# Nanobody design review: a bacterial plasmid stabilization protein

Target sequence: MSFEVRFTEEALDDLERLNAFKLQQAGFDLVQARASLKAIDRGIALLETSPFACRRAEGGDAFLRELVIGFGASGYVVLFEIEDAATVTVLAVRHQREDDYR

Starting nanobody, numbered sequentially along the chain: QVQLVESGGGLVQPGGSLRLSCVASGFIFSGTKPNGMGWFRQAPGKEREGLSLIRARGGIDTSYSDSVKGRFTISRDNAKNTVYLQMNSLKPEDTAVYYCVAIRFTYRELYVYWGQGTQVTVSS

Predicted complex (target, then binder):
Amino acid sequence: MSFEVRFTEEALDDLERLNAFKLQQAGFDLVQARASLKAIDRGIALLETSPFACRRAEGGDAFLRELVIGFGASGYVVLFEIEDAATVTVLAVRHQREDDYR
Amino acid sequence: QVQLVESGGGLVQPGGSLRLSCVASGFIFSGTKPNGMGWFRQAPGKEREGLSLIRARGGIDTSYSDSVKGRFTISRDNAKNTVYLQMNSLKPEDTAVYYCVAIRFTYRELYVYWGQGTQVTVSS
């Protein structure tokens, strides 16, 4: 049985902002922007099957989790909550600073 | 399905101005909208180059390539689902086919929709 992954409006705004920034940063390179989204998509697939495999978020209980997604020299952090036995809600997405792996 | 129709291209003298329009359609009844719209161009013998992007949701956020910053201004009329590109101080180097682009994403994919393009020619 898999989990339904849902997104808050804040999380969708985060994704839109990250995509717009990536497009500008890469000189409107759509290939690189699409590659970044594919990395996020592969990470989100883990939430559909194994959300408890992700680490617990700082200061949260066992149901507030973070997914770390690597992409090139940097990456993304997805903050999500396991709502019940069938539902995960993505709360926020942010760019992981290159020197912030610890 | 998203359709993009550009208009406003043509012949103009150096130093002149043009305003391009792009009407997006096909989403109205579904409530689905592009997450961003913008403009690319392709000059003869060159690769397609991005010029400007405007994000429609959340805060209004615009970006410009260095080649057009200060001369071109992107704007959006959400009620008409239309994006404009005001092009001032045009140069012969701006001669190209100008394409409207709409970008829609899910968490799984970025979809890019292209218009058919409108010719802009800047010559003496």

Every structure and every verdict on binding here is a computed prediction, not a measurement.

## 1. R57H and V112R

The starting nanobody is the first reference. Its R57, in CDR2, grazes target D13 and E16, while V112, in CDR3, rests against target L30. The prediction for this mutant against the reference: far worse. The model cannot place it reliably, so there are no new contacts to read. A charge beside L30 may be costly, but either substitution could be responsible.

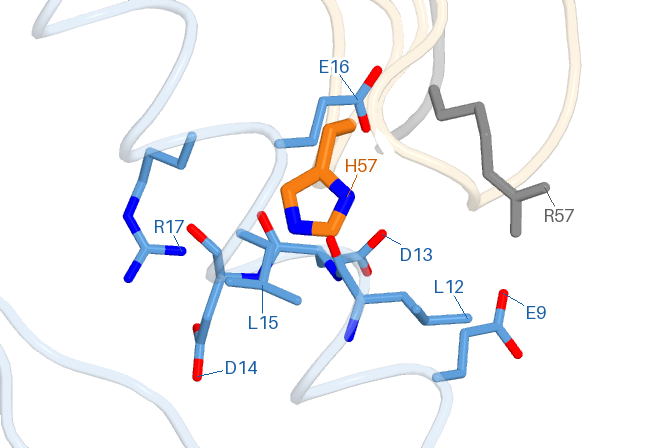
R57H laid onto the reference pose, with the old side chain gray, the new one orange and target residues, including D13 and E16, blue. Here and below, any dashes link polar atoms that lie close in one sampled model; the text goes by what most predictions agree on, which may be fewer bonds.

## 2. R57N and E109D

Binder R57 is peripheral, whereas E109, in CDR3, forms salt bridges with target R34 and K38. The mutant complex is predicted to be about as tight as the reference. N57 makes no lasting contact, D109 only brushes target R34 and L37, and binder S65 gains contact with target F28. The salt bridges seem dispensable here, or their loss is offset.

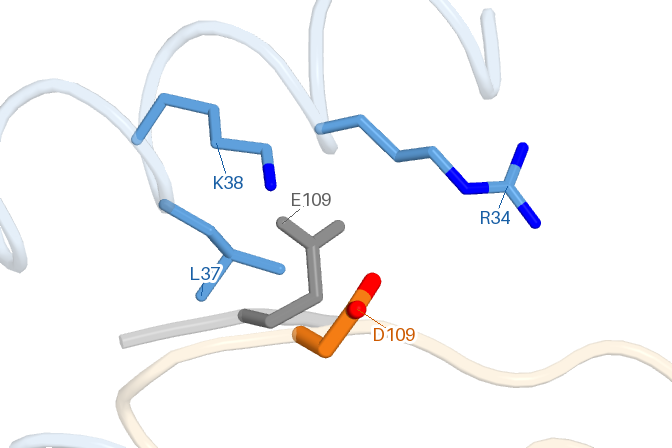
E109D beside target R34, L37 and K38.

## 3. Y107N and E109D

In CDR3, Y107 lies against target F7 and I44, and E109 pairs with target R34 and K38. The mutant is expected to bind about as tightly as the reference. N107 skims target L12, L15 and L37, D109 bridges only to R34, and binder L110 gains packing against R34. The tyrosine ring apparently adds little that cannot be replaced.

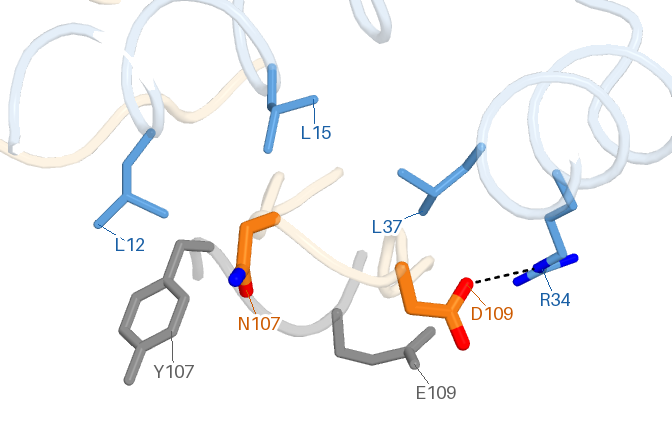
Y107N and E109D near target L12, L15, R34 and L37, with the old binder laid onto the new pose.

## 4. N35H

N35, in CDR1, makes glancing contact with target E16. In the modelled complex, the mutant binds about as favorably as the reference. H35 packs against E16, but the closer contact brings no evident benefit, and the starting design remains the reference.

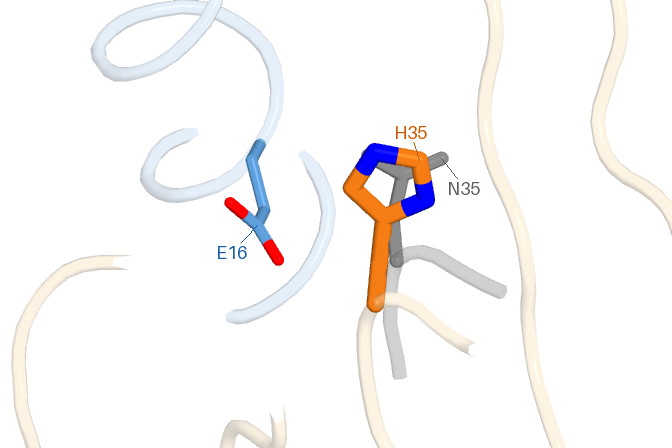
N35H beside target E16.

## 5. Y107R and R108N

Binder Y107 contacts target F7 and I44, while its CDR3 neighbor R108 forms salt bridges with target D41 and E48. Against the reference, the computed result is far better, and this mutant becomes the reference.

R107 keeps the F7 contact and takes over the D41 salt bridge. N108 lies against D41 and makes a backbone hydrogen bond to target K38. Binder F105 gains target L37, while binder L110 trades L37 for packing on target A33 and R34. Arginine plausibly suits 107 because its long chain can meet an aromatic ring while its charged tip reaches an acid, though this mutant cannot separate the two substitutions.

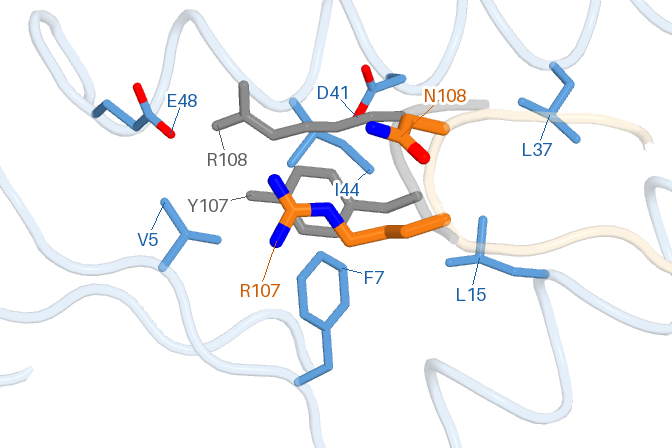
Y107R and R108N among target F7, L37, D41, I44 and E48.

## 6. E109A and L110K

Binder E109 pairs with target R34 and K38. L110, also in CDR3, sits against target A33 and R34 and makes a backbone hydrogen bond to R34. The mutant complex is predicted to be far looser than the reference. No dependable binding geometry emerges. Removing an acid and adding a lysine beside basic target residues probably creates repulsion, and losing the leucine may also matter.

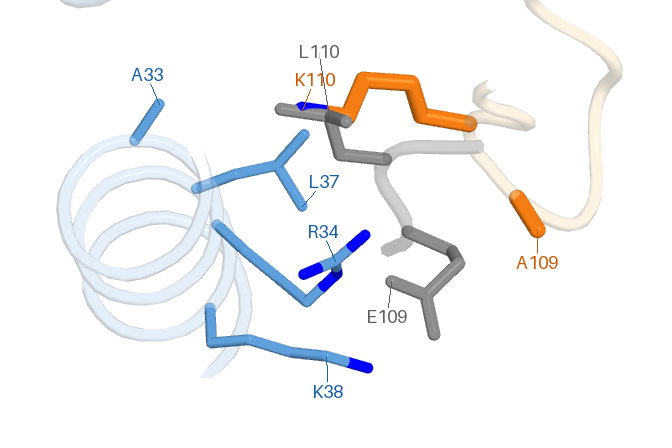
E109A and L110K laid onto the reference pose, with target A33, R34, L37 and K38.

## 7. N108H

Binder N108 touches target D41 and has a backbone hydrogen bond to target K38. The mutant is expected to bind more tightly than the reference, and it is carried forward. H108 keeps those contacts and adds a hydrogen bond to D41, while binder S65 picks up target F28. The likely benefit is an imidazole ring that can both pack against the aspartate and donate a hydrogen bond to it.

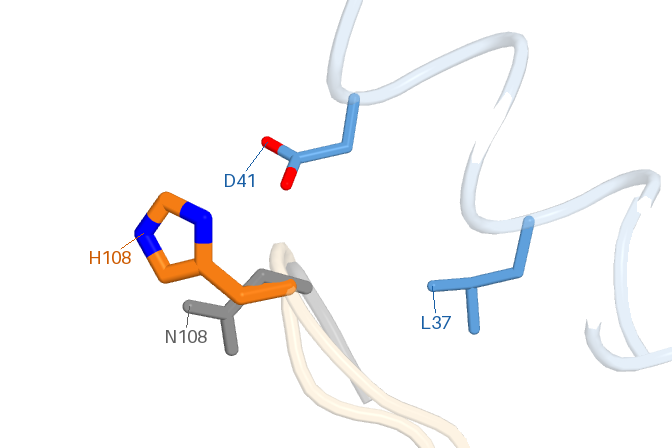
N108H beside target L37 and D41.

## 8. R107N

In this reference, binder R107 rests on target F7 and forms salt bridges with target D41 and E48. As modelled, the mutant binds far less favorably than the reference. N107 scarcely reaches D41. A short, neutral amide presumably supplies neither the reach nor the charge that this patch favors.

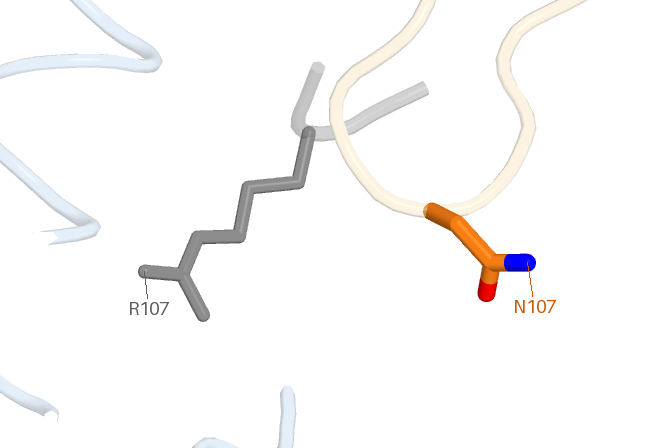
R107N with the old binder laid onto the new pose and no target residue close enough to draw.

## 9. L110I

Binder L110 packs against target A33 and R34, with a backbone hydrogen bond to R34. The prediction relative to the reference: far worse. I110 retains these contacts and adds target L37. Elsewhere, however, binder F105 loses L37, binder F40 loses target L30, and binder H108 loses its backbone bond to target K38. Isoleucine branches closer to the backbone than leucine, which may shift the loop and crowd out F105.

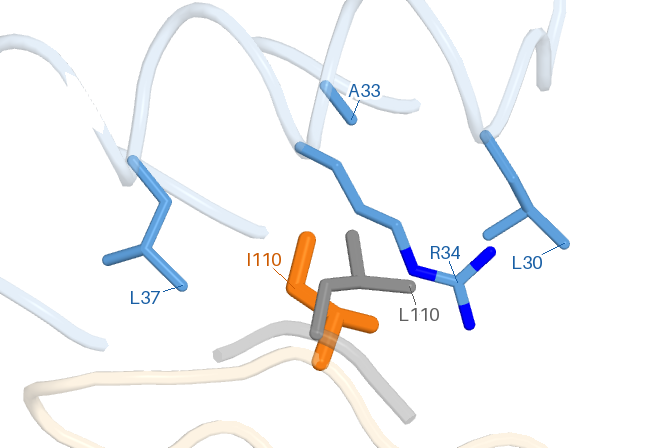
L110I among target L30, A33, R34 and L37.

## 10. R107W

Binder R107 spans target F7 and the acidic D41 and E48. The complex bearing tryptophan is predicted to be far looser than the reference. W107 covers target F7 and I44 but cannot form salt bridges. Binder H108 also loses its hydrogen bonds to target K38 and D41, and binder F105 leaves target L37. Aromatic bulk seems a poor exchange for charge here, and it may displace the neighboring residues.

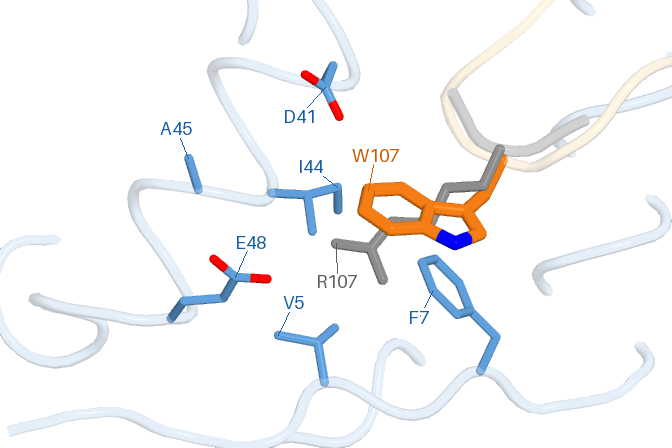
R107W among target F7, D41, I44 and E48.

## 11. E109D

Binder E109 forms salt bridges with target R34 and K38. The mutant is expected to bind less tightly than the reference. D109 keeps these bridges, but binder R107 loses its own to target D41. The shorter acid may have to pull on CDR3 to reach its partners.

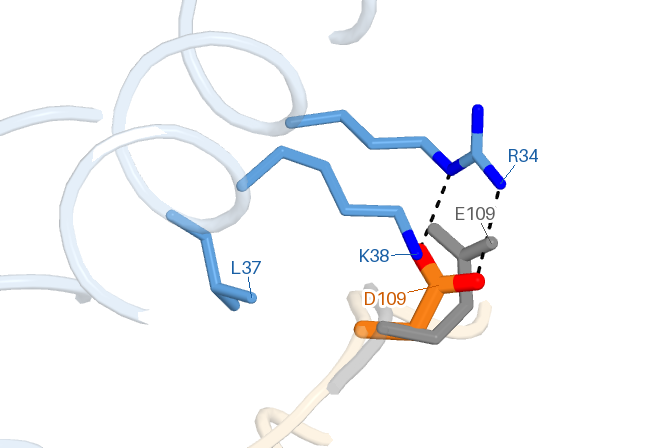
E109D with target R34, L37 and K38.

## 12. G36F

G36, in CDR1, has no side chain and no persistent contact with the target. In the computed complex, the mutant binds more favorably than the reference, and it becomes the new reference.

F36 lies across target A20, L23 and Q24. Binder S63, I103 and F105 gain packing on target F28, L23 and E16, respectively. Binder R57 gives up a salt bridge to target D13, and binder S65 leaves F28. The ring probably fills an empty space against the target helix and buries nonpolar surface.

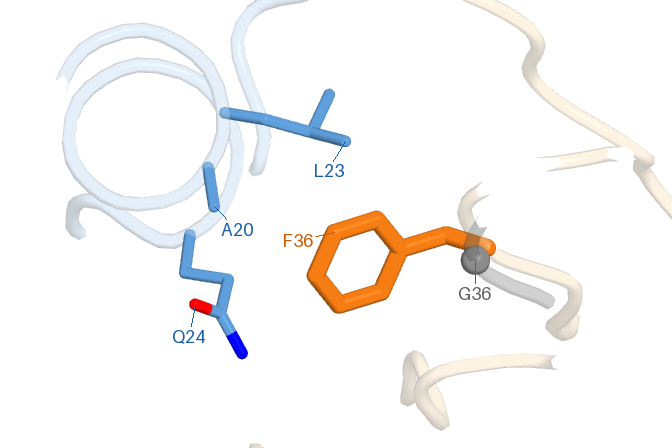
G36F beside target A20, L23 and Q24.

## 13. N35F and L53R

Binder N35 now hydrogen-bonds to target E16, and L53, in CDR2, contacts target L23 and F28. Compared with the reference, the computed outcome is far worse. F35 packs against E16 without the hydrogen bond, and R53 keeps only F28. Binder F36 loses target Q24, F105 loses target A20, and R107 loses its bridge to target D41. A charge in the nonpolar patch is a plausible cause, but the bulk of F35 cannot be ruled out.

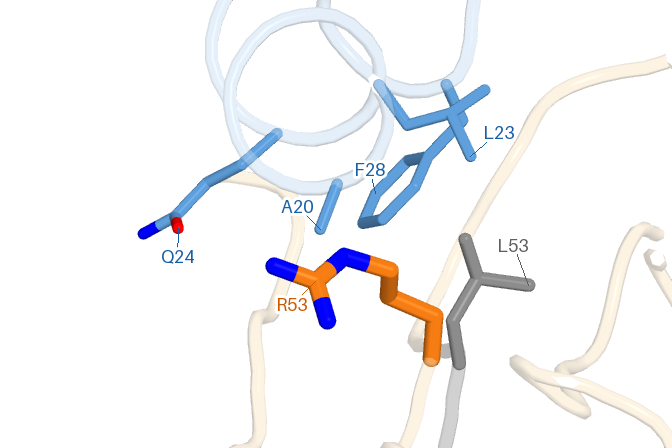
L53R among target A20, L23, Q24 and F28.

## 14. E109D

This substitution recurs with F36 in place, where binder E109 still pairs with target R34 and K38. The mutant complex is predicted to be about as tight as the reference, so E109 stays. D109 preserves the salt bridges, this time with no loss elsewhere. Any cost of the shorter acid appears to depend on the rest of the binder.

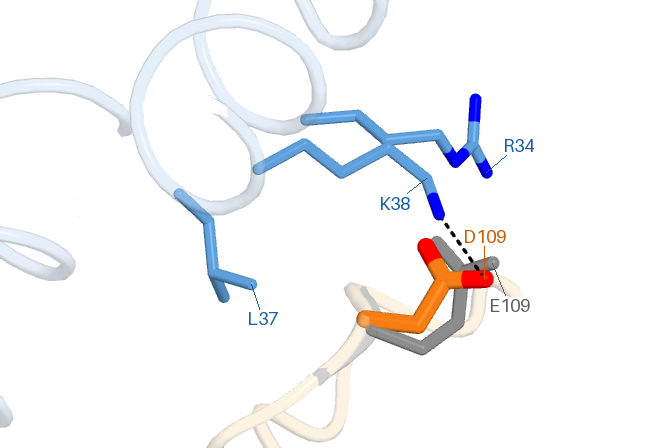
E109D near target R34, L37 and K38.

## 15. N35D

Binder N35 makes a hydrogen bond to target E16. The mutant is expected to bind about as tightly as the reference and is not carried forward. D35 has no stable target contact, which suggests that the hydrogen bond is worth little.

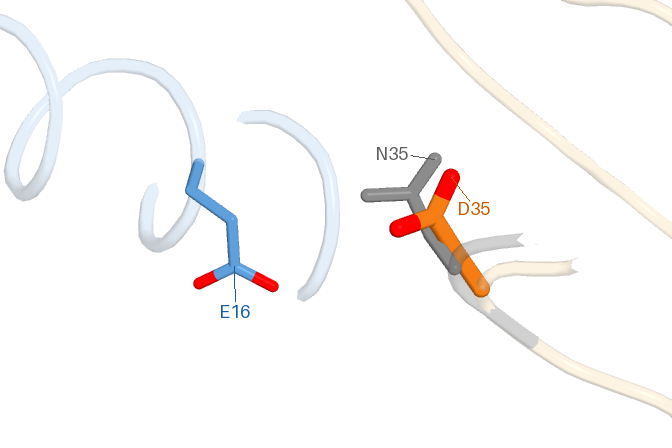
N35D beside target E16.

## 16. F36S

Binder F36 covers target A20, L23 and Q24. In the model, the mutant binds less favorably than the reference. S36 makes no lasting contact, and binder F105 loses target E16. Binder N35 gains packing on E16 and binder S65 on target F28, evidently without making up the difference. As with glycine, a small residue seems to leave the space unfilled.

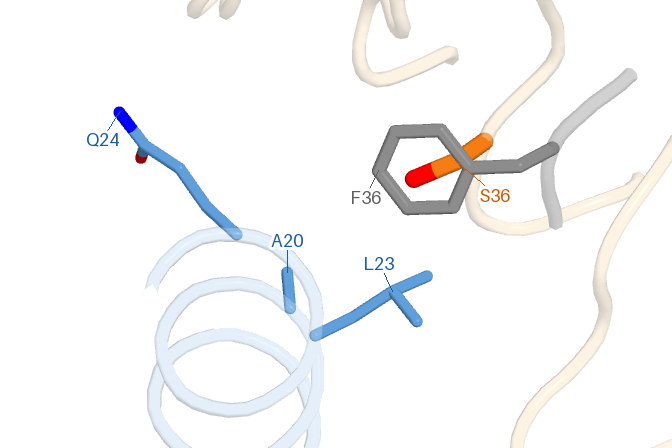
F36S with target A20, L23 and Q24.

## 17. R107Y

Binder R107 contacts target F7 and pairs with target D41, and this substitution restores the starting residue. The predicted result against the reference: far worse. Y107 returns to target F7 and I44. Binder H108 loses its hydrogen bond to D41, while F36 and F105 lose target Q24 and A20, respectively. Binder R57 gains a salt bridge to target E16, and L110 gains target L37. With asparagine, tryptophan and tyrosine all falling far short of arginine, its combination of reach and positive charge is the likeliest explanation.

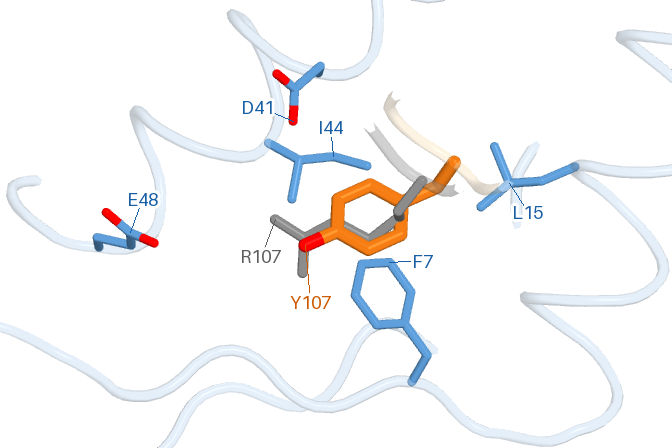
R107Y among target F7, D41, I44 and E48.

## 18. D61S and F105P

D61, in CDR2, lightly touches target Q24, while F105, in CDR3, lies against target E16, N19, A20 and L37. The mutant complex is predicted to be far looser than the reference. S61 hydrogen-bonds to Q24, but P105 only grazes N19 and L37, and binder N35 and R55 lose their polar links to E16. Losing the aromatic ring and constraining the backbone probably explain the drop, although neither substitution is tested alone.

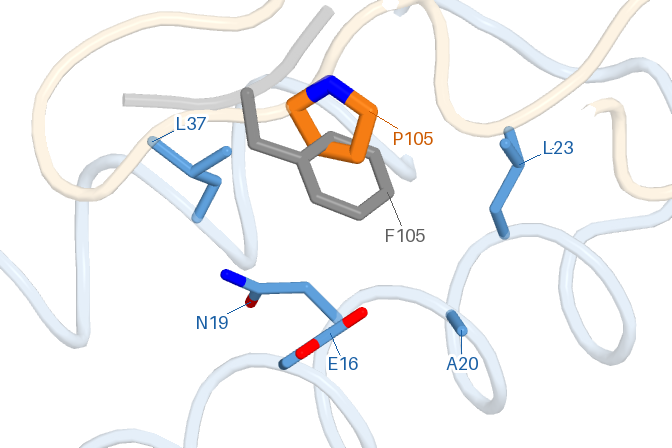
F105P among target E16, N19, A20, L23 and L37.

## 19. I103V

I103, in CDR3, rests against target L23. The mutant is expected to bind about as tightly as the reference, which stays unchanged. V103 still reaches L23, so the extra carbon of isoleucine seems unnecessary.

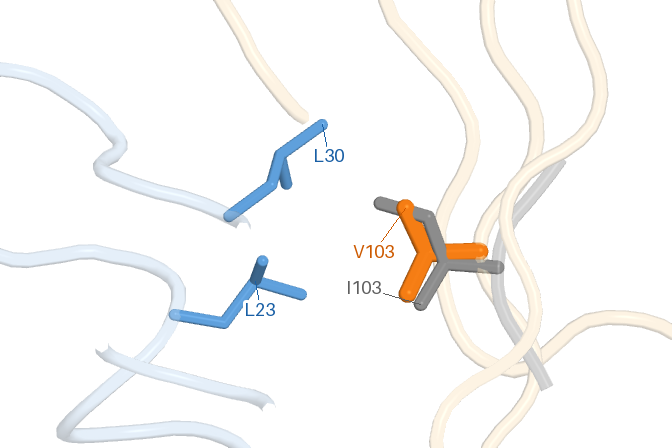
I103V beside target L23 and L30.

## The resulting design

The best design overall is mutant 12, which differs from the start by G36F, Y107R and R108H. It is predicted to bind far better than the starting nanobody, and its interface is modelled with confidence.

Final sequence: QVQLVESGGGLVQPGGSLRLSCVASGFIFSGTKPNFMGWFRQAPGKEREGLSLIRARGGIDTSYSDSVKGRFTISRDNAKNTVYLQMNSLKPEDTAVYYCVAIRFTRHELYVYWGQGTQVTVSS

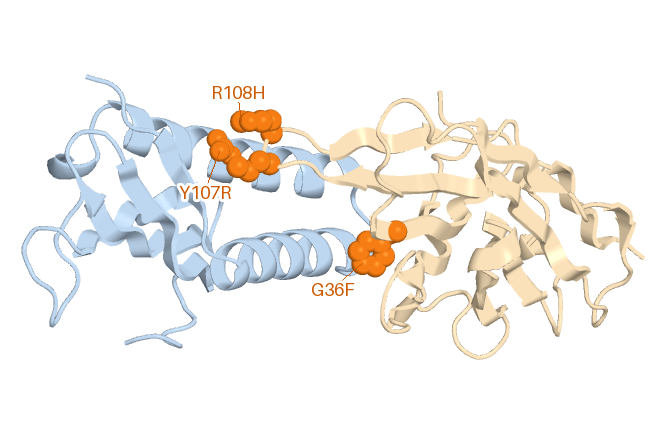
The final complex, with the target pale blue, the binder pale orange and side chains that differ from the start as orange spheres.

## What this target wants from a binder

The predictions favor a CDR3 that matches the changing chemistry along the target helix from R34 to E48. Binder position 107 is best as arginine, reaching target F7 and D41. Histidine is preferred to asparagine at 108, where it hydrogen-bonds to D41. Glutamate is the safer acid at 109, facing target R34 and K38, although aspartate is often tolerated. Position 110 favors leucine against target A33 and R34.

The rest of the modelled interface is largely nonpolar. Phenylalanine at binder 36 does better than glycine or serine against target A20, L23 and Q24. Binder F105, L53 and V112 look worth keeping, though the evidence comes only from double substitutions. Framework F40 and W114 against target L30, S63 against target Q24 and F28, and the CDR2 salt bridge from R55 to target E16 are present but untested. Binder 35 tolerates histidine or aspartate, and 103 tolerates valine.

The predictions argue against short neutral or aromatic residues at 107, isoleucine at 110 and small residues at 36. Less directly, they also disfavor proline at 105 and positive charges at 53, 110 or 112.